# Designing a minibinder against a restriction system protein

The target was a restriction system protein from Eubacteriales, possibly a single domain of it.

Target sequence: MATANKTVWGIHTMDDPLFLNQNLIAIGWEEMGDLSVISASRDVYKEKYIATYPDAKKGSIPTSAGMLYRFVHEVREGDYVVFPSKFDRKINIGIVESAYFYDSTAAQYPNRRKVKWLKHLPRTAFSQGALHEVGSALSFFQVKNYADEYFKALDKDFKGNILEPDTDETVAQTADEIIEAN

Starting binder: DDDDDDDDIDDAIMATQKRYLLAIERAAQKGPELYKQLLKQLRDFLDENVGFNKEYFFDYHFN

In silico complex, binder last:
């Protein structure tokens, strides 16, 4: 049984075979260079990001700098990562096995961590809420609300966890408000 | 403690995209014009706040 003290991270990529065949995760933003030389401060990551991408939308600056900061400084060995692969539409669950490293010889995506992939499950094994959360527009994020489904999916006796549609009343009420305003 | 504000930003983005996803799912039962309007609003929101290729996100949820 996976421990409840582990963080679950969600990640997306445009290069599924890189993750699955090379047993790693990676993030882009290659123009930032080796992230290990950036001081461990969210403000310094924001300053470097602005200098590197001067045309970035203002809203995207804290978002993108935060993803980079978390990838380098908040992910720990032993944390879980969940990767919905685009090609086969599976939910891949792995465990982080290395510190952050920069691969200067890589053709693409030099900002990396090694991963051992543990499960490759169909989306139908997960609730609608879990699928909404892990399908975030963020490239790298913490899975908070539905982390327990991934812990359960790591159990060798796991049979599936499709329970109910996403029926969060607060979200449903807000969705109706959006519809009525249009 | 200083990184709490950045966590709030991610939480707000993820909550907003979920609200739009649920609204779009309901709007699909009502007709194509509301559906298209909500997709455009979501895309505009993501363009401003995420700022990278959103085609993965739309492919994941709608294909």
């Amino acid at each position: 049984m996976a421990t409840a003290n582990k963080t679950v991270w969600g990640i997306h990529t445009m290069d599924d075979p890189l993750f699955l065949n090379q047993n790693l995760i990676a993030i882009g933003w290659e123009e930032m260079g080796d992230l290990s030389v950036i001081s461990a401060s969210r403000d310094v990551y924001k300053e470097k990001y602005i200098a590197t991408y001067p045309d970035a939308k203002k809203g995207s600056i804290p978002t993108s700098a935060g993803m980079l900061y978390r990838f380098v400084h908040e992910v720990r060995e032993g944390d879980y990562v969940v990767f919905p692969s685009k090609f086969d539409r599976k939910i891949n669950i792995g465990i982080v096995e290395s510190a952050y490293f920069y691969d200067s010889t890589a053709a693409q995506y030099p900002n990396r961590r090694k991963v051992k992939w543990l499960k490759h499950l169909p989306r139908t094994a997960f609730s609608q809420g879990a699928l909404h959360e892990v399908g975030s527009a963020l490239s790298f994020f913490q899975v908070k609300n539905y982390a327990d489904e991934y812990f359960k999916a790591l159990d060798k006796d796991f049979k599936g966890n499709i329970l109910e549609p996403d029926t969060d009343e607060t979200v449903a009420q807000t969705a109706d408000e959006i519809i009525e305003a249009n | 403690d200083d990184d709490d504000d950045d966590d709030d930003i991610d939480d707000a983005i993820m909550a907003t995209q979920k609200r739009y996803l649920l609204a779009i799912e309901r709007a699909a039962q009502k007709g194509p014009e509301l559906y298209k309007q909500l997709l455009k609003q979501l895309r505009d929101f993501l363009d401003e706040n995420v700022g990278f290729n959103k085609e993965y996100f739309f492919d994941y949820h709608f294909n």

All structures were computed, so every effect on binding is a prediction rather than a measurement.

## Variant 1

The binder swaps were D10→G, D11→S, F52→L and N53→D. The aspartates had formed salt bridges with target R70 and K144, F52 had touched target M67, L138 and S139, and N53 had grazed target M14. Relative to the starting parent, this variant probably bound about the same and was set aside. S11 hydrogen-bonded to K144, and L52 met target W29 and S139. Neither salt bridge seemed essential.

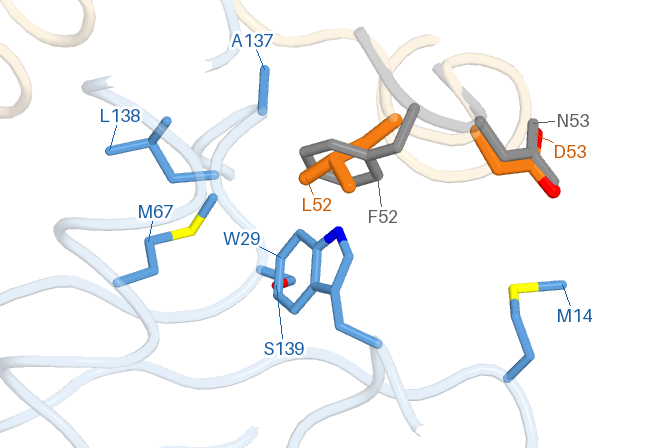
F52→L and N53→D near target M14, W29 and S139, with old side chains gray, new ones orange and target residues blue. The close-ups each come from a single predicted structure, whose polar contacts are dashed; only those that persist from model to model count as bonds in the text.

## Variant 2

D6→N and I9→M changed binder residues that had paired with target K46 and rested against target P62, respectively. In silico, affinity hardly moved, and the parent stayed. M9 still touched P62, while salt bridges to target K46 and R42 disappeared, suggesting that these contributed little.

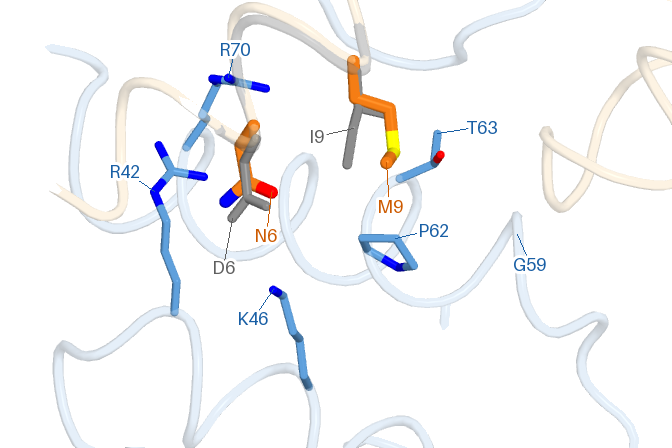
D6→N and I9→M near target R42, K46 and P62.

## Variant 3

E48→K, Y56→M, F57→L and N63→D came together. Binder Y56 had contacted target H12 and P84, and F57 target S136 and A137; the others had made only glancing contacts. The swaps lowered predicted affinity and were dropped. M56 shifted to target M14, and L57 kept only A137. Losing aromatic packing may have outweighed a new salt bridge from D63 to target R89.

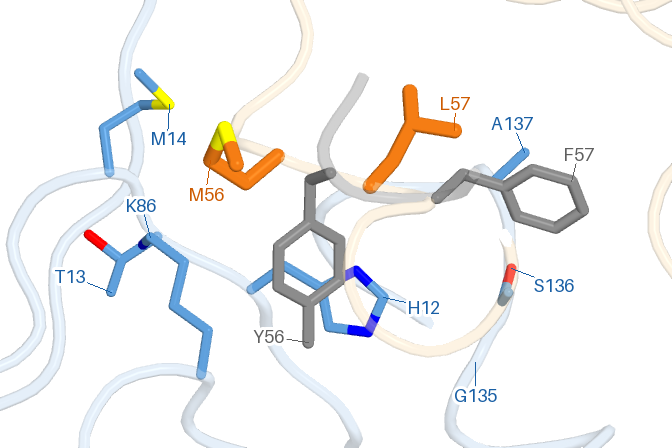
Y56→M and F57→L near target H12, M14, S136 and A137.

## Variant 4

The binder received D10→N, L22→I, L46→Q and V50→R. D10 had paired with target R70, L22 had touched target H132 and V171, and L46 and V50 had both met target A137. In this model, binding appeared far worse, and the parent stayed. I22 traded H132 for target A175, while Q46 and R50 no longer packed against A137. Polar groups probably suited that small hydrophobic residue poorly.

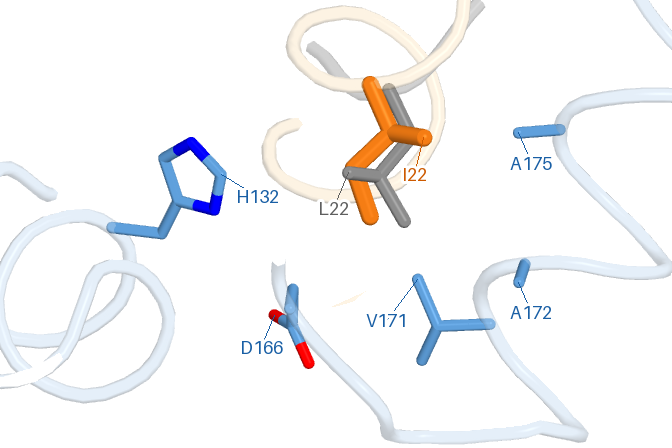
L22→I near target H132, V171 and A175.

## Variant 5

The swaps were D3→W, M14→I, Q17→T and Y60→Q. Binder D3 had paired with target R42, and binder M14 had touched target E133, L138 and F141. Q17 had hydrogen-bonded to target S136 and A137, while Y60 lay against target P84, R123, L131 and G135. The predicted verdict was severe impairment, and the swaps were discarded. I14 kept only L138, and the other three made faint contacts at most. Lost packing and hydrogen bonds plausibly added up.

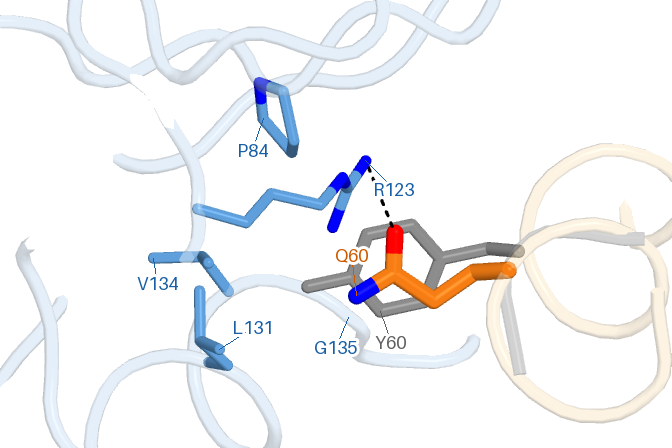
Y60→Q near target P84, R123, L131 and G135.

## Variant 6

Next came D10→L, R26→K, F52→L and F57→H. Binder D10 and R26 had paired with target R70 and D176, and the phenylalanines had covered target S136 through S139. The prediction: a worse binder, not retained. K26 preserved its salt bridge and L10 lay against R70, but L52 and H57 held no lasting contact. Since variant 1 had tolerated L52 and the loss of D10, F57→H was the likeliest cause, though it was not isolated.

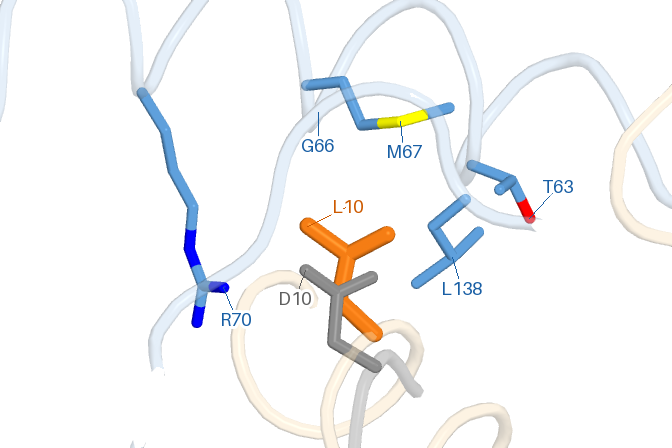
D10→L near target T63, G66 and R70.

## Variant 7

D7→T and R19→W replaced binder residues that had paired with target R42 and touched target T174, respectively. Relative to the parent, which remained, the variant probably bound about equally well. T7 lost its salt bridge, and W19 reached target I178 while binder A23 lost it, so gains and losses may have cancelled.

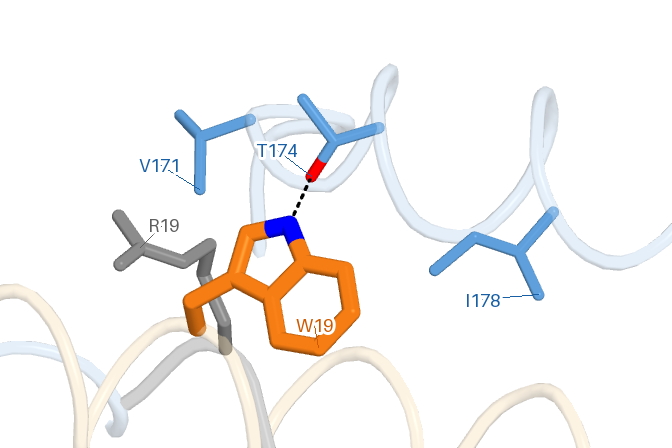
R19→W near target T174 and I178.

## Variant 8

F52→W and Y60→F altered two binder rings. F52 had touched target M67, L138 and S139; Y60 had occupied the patch of target P84, R123, L131 and G135. In silico, the pair raised affinity, and this variant became the parent. W52 spanned target H12, T13, M14, W29 and S139, while F60 kept the patch without the tyrosine's hydrogen bonds. The broader indole ring may explain the gain, but neither swap was tested alone.

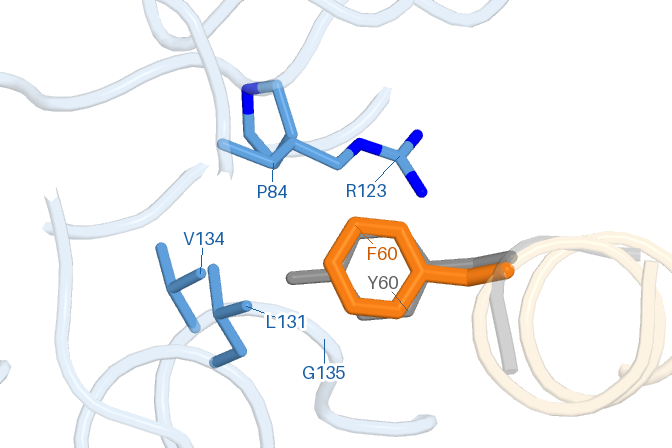
Y60→F near target P84, R123, L131 and G135.

## Variant 9

Q17→T, L46→M, F57→A and H61→R changed binder residues that had gripped target G135 through A137, with Q17 and H61 supplying hydrogen bonds. The swaps sharply lowered predicted affinity and were dropped. T17 and M46 still touched A137, but those hydrogen bonds vanished, and A57 and R61 merely brushed the loop. Loosening several holds on one loop was probably costly.

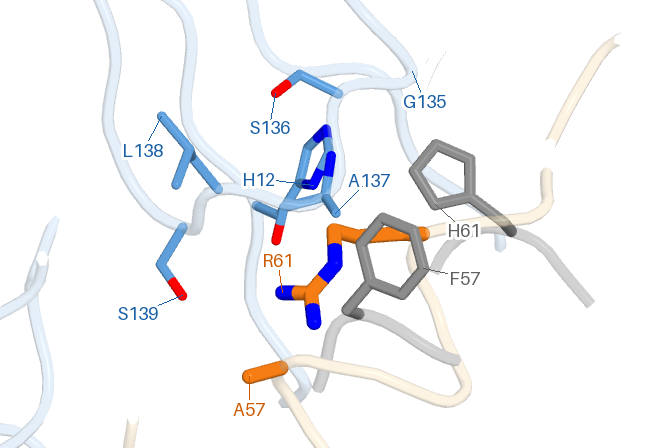
H61→R and F57→A near target G135, S136 and A137, with the old binder overlaid on the new pose.

## Variant 10

The swaps were V50→A and Y56→L. Binder V50 had touched target A137, and Y56 target H12 and P84. In this model, binding appeared about unchanged, so the parent stayed. A50 made only faint contacts, while L56 moved to target T13 and M14, which perhaps compensated.

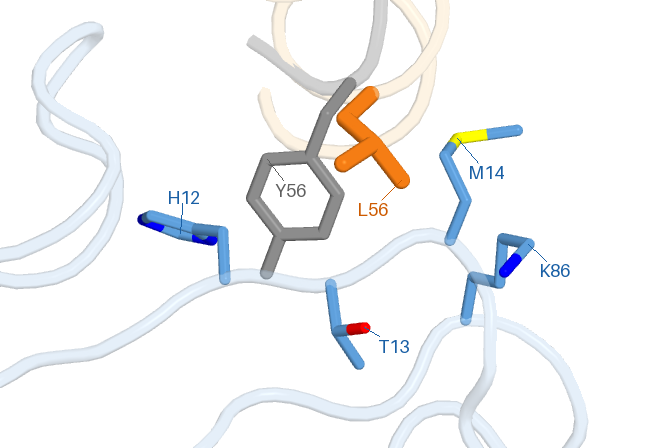
Y56→L near target H12, T13 and M14, with the old binder overlaid on the new pose.

## Variant 11

The binder received Q17→E, L21→I, R26→K and Y56→F. Q17 had hydrogen-bonded to target S136 and A137, L21 had touched target H132, and Y56 target H12 and P84; R26 had no stable contact in this parent. The predicted verdict was improvement, and all four were carried forward. E17 and I21 preserved the old contacts, K26 paired with target D176 and touched I179, and F56 lay against target H12, P84 and G135. The salt bridge and ring packing may have helped, though the credit could not be divided.

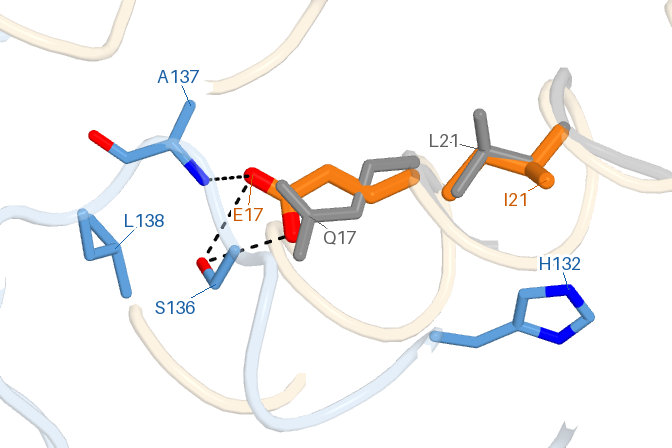
Q17→E and L21→I near target H132, S136 and A137, with the old binder overlaid on the new pose.

## Variant 12

D7→S, D47→R, E48→D and F60→E followed. Binder D7 had paired with target R42 and R70, D47 had grazed target K57, E48 had made backbone hydrogen bonds to target G59 and S60, and F60 had covered the patch around target L131. The prediction: weaker binding, so the parent stayed. S7 lost both salt bridges, R47 leaned on K57, and D48 kept S60. E60 paired with target R123, apparently a poor substitute for ring packing.

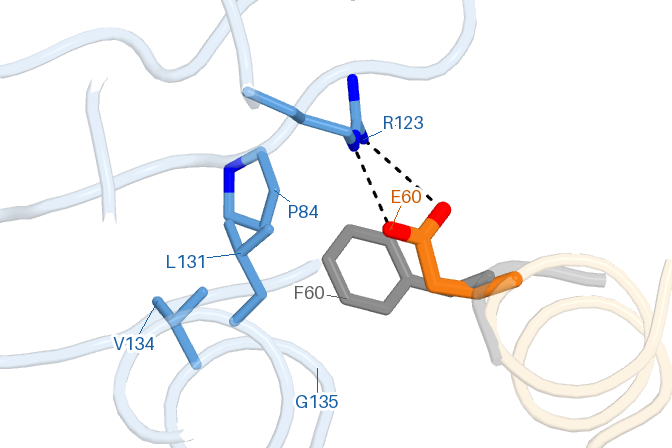
F60→E near target P84, R123 and L131.

## Variant 13

The swaps were E17→L, A23→L, E25→D and V50→L. Binder E17 had hydrogen-bonded to target S136 and A137, and A23 had nestled against target A175, I178 and I179. E25 had grazed target H132, and V50 had touched target A137 and L138. Relative to the parent, this variant probably bound far worse and was discarded. L17 still touched the loop but lacked the hydrogen bonds, L23 lost I179, and L50 lost L138. Missing polar bonds and added bulk were plausible causes.

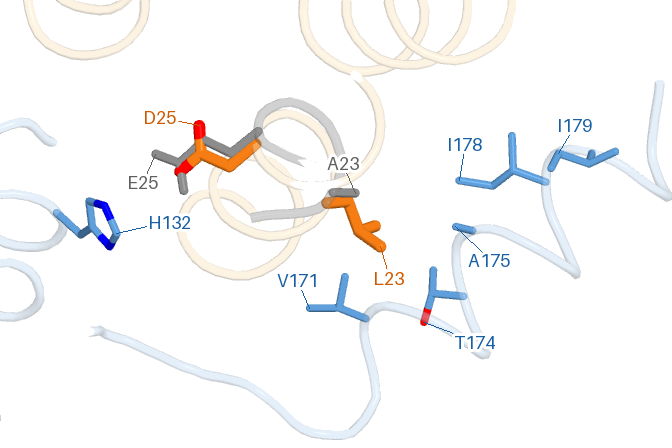
A23→L and E25→D near target H132, A175, I178 and I179.

## Variant 14

Q37→L and F56→L came together. Binder Q37 had brushed target N182, and F56 had touched target H12, P84 and G135. In silico, affinity stayed about level, and the parent was kept. L37 made no lasting contact, while L56 found target M14 and K86, again suggesting that position 56 had alternative places to pack.

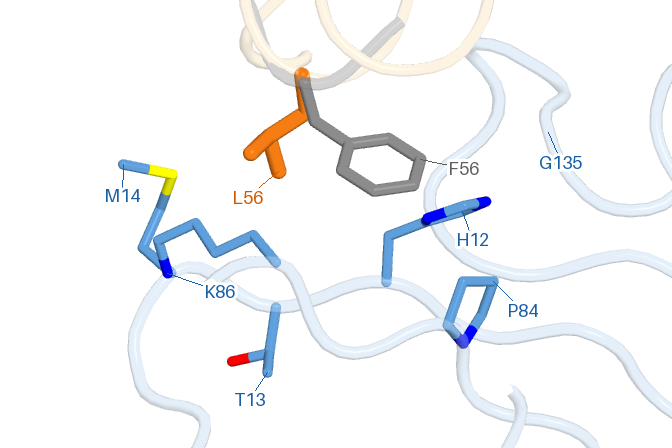
F56→L near target H12, M14, P84 and K86.

## Variant 15

The binder received D3→E, A23→P, A27→M and N49→H. D3 had touched target R42, A23 and more faintly A27 had met the target helix bearing I179, and N49's backbone had hydrogen-bonded to target T63. The swaps greatly lowered predicted affinity and were dropped. H49 kept its bond and E3 grazed R42, but P23 and M27 held no contact. Proline, lacking a backbone NH, may have distorted the first helix, since binder K18 and R19 also lost contacts.

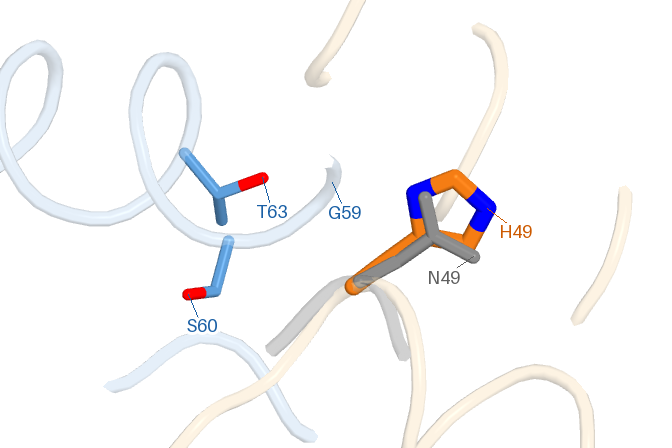
N49→H near target G59, S60 and T63.

## Variant 16

The swaps were R19→K and H61→I. Binder R19 had touched target T174, while H61 had lain against target H132 and hydrogen-bonded to G135. In this model, binding appeared neither better nor worse, and the parent stayed. Both new residues preserved the packing, so the lost hydrogen bond seemed dispensable.

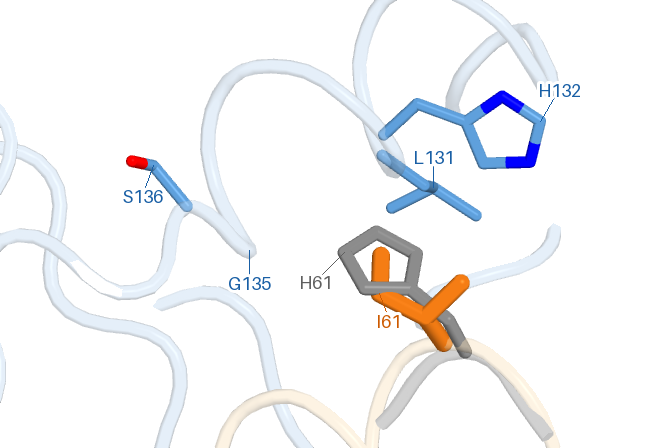
H61→I near target H132 and G135.

## Variant 17

A23→Y, L34→T, D47→S and F60→Q were combined. Binder A23 had touched target A175, I178 and I179, L34 target N182, and F60 the patch around target L131; D47 had grazed target K57. The predicted verdict was severe impairment, and the parent remained. Y23 kept only I178, T34 lost N182, and S47 and Q60 made only faint contacts. Crowding at 23 and losing the ring at 60 probably both mattered.

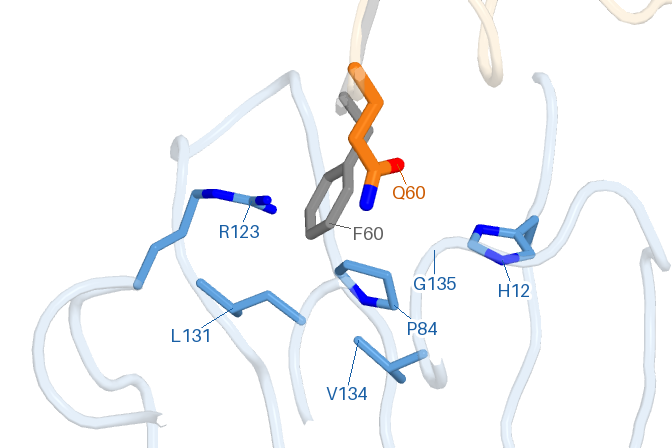
F60→Q near target P84, R123, L131 and G135.

## What the predictions favored

The best design was variant 11, carrying Q17→E, L21→I, R26→K, F52→W, Y56→F and Y60→F. It was predicted to bind far better than the start, with a confidently modelled interface.

Final binder: DDDDDDDDIDDAIMATEKRYILAIEKAAQKGPELYKQLLKQLRDFLDENVGWNKEFFFDFHFN

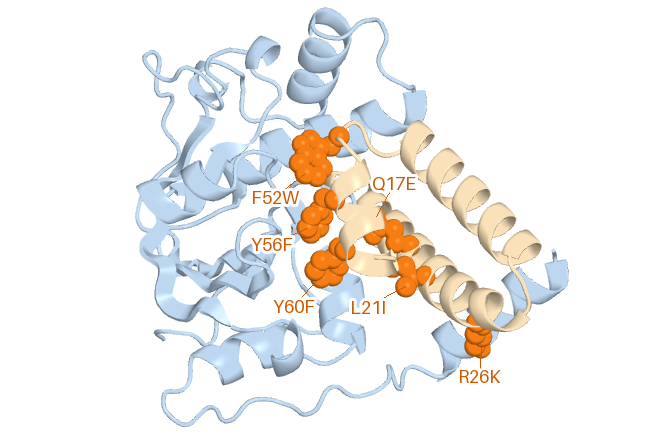
The final complex, with the target pale blue, the binder pale orange and side chains that differ from the start as orange spheres.

Because swaps came in groups, preferences at single positions remain inferences. The predictions favored a binder that surrounded the target's G135 to S139 stretch and neighboring surfaces with aromatic rings: tryptophan at binder position 52 and phenylalanine at 57 and 60. Position 17 suited glutamate or glutamine, both able to hydrogen-bond to target S136 and A137. Against the target's terminal helix, the models favored a small alanine at 23 and a positive charge at 26, facing target D176.

Binder position 56 accepted leucine, 61 accepted isoleucine, and several salt bridges from the acidic N-terminus appeared expendable. The predictions argued against polar replacements for the ring at 60, smaller residues at 57, threonine or leucine at 17, bulk or proline at 23, and polar side chains at 46 and 50 together.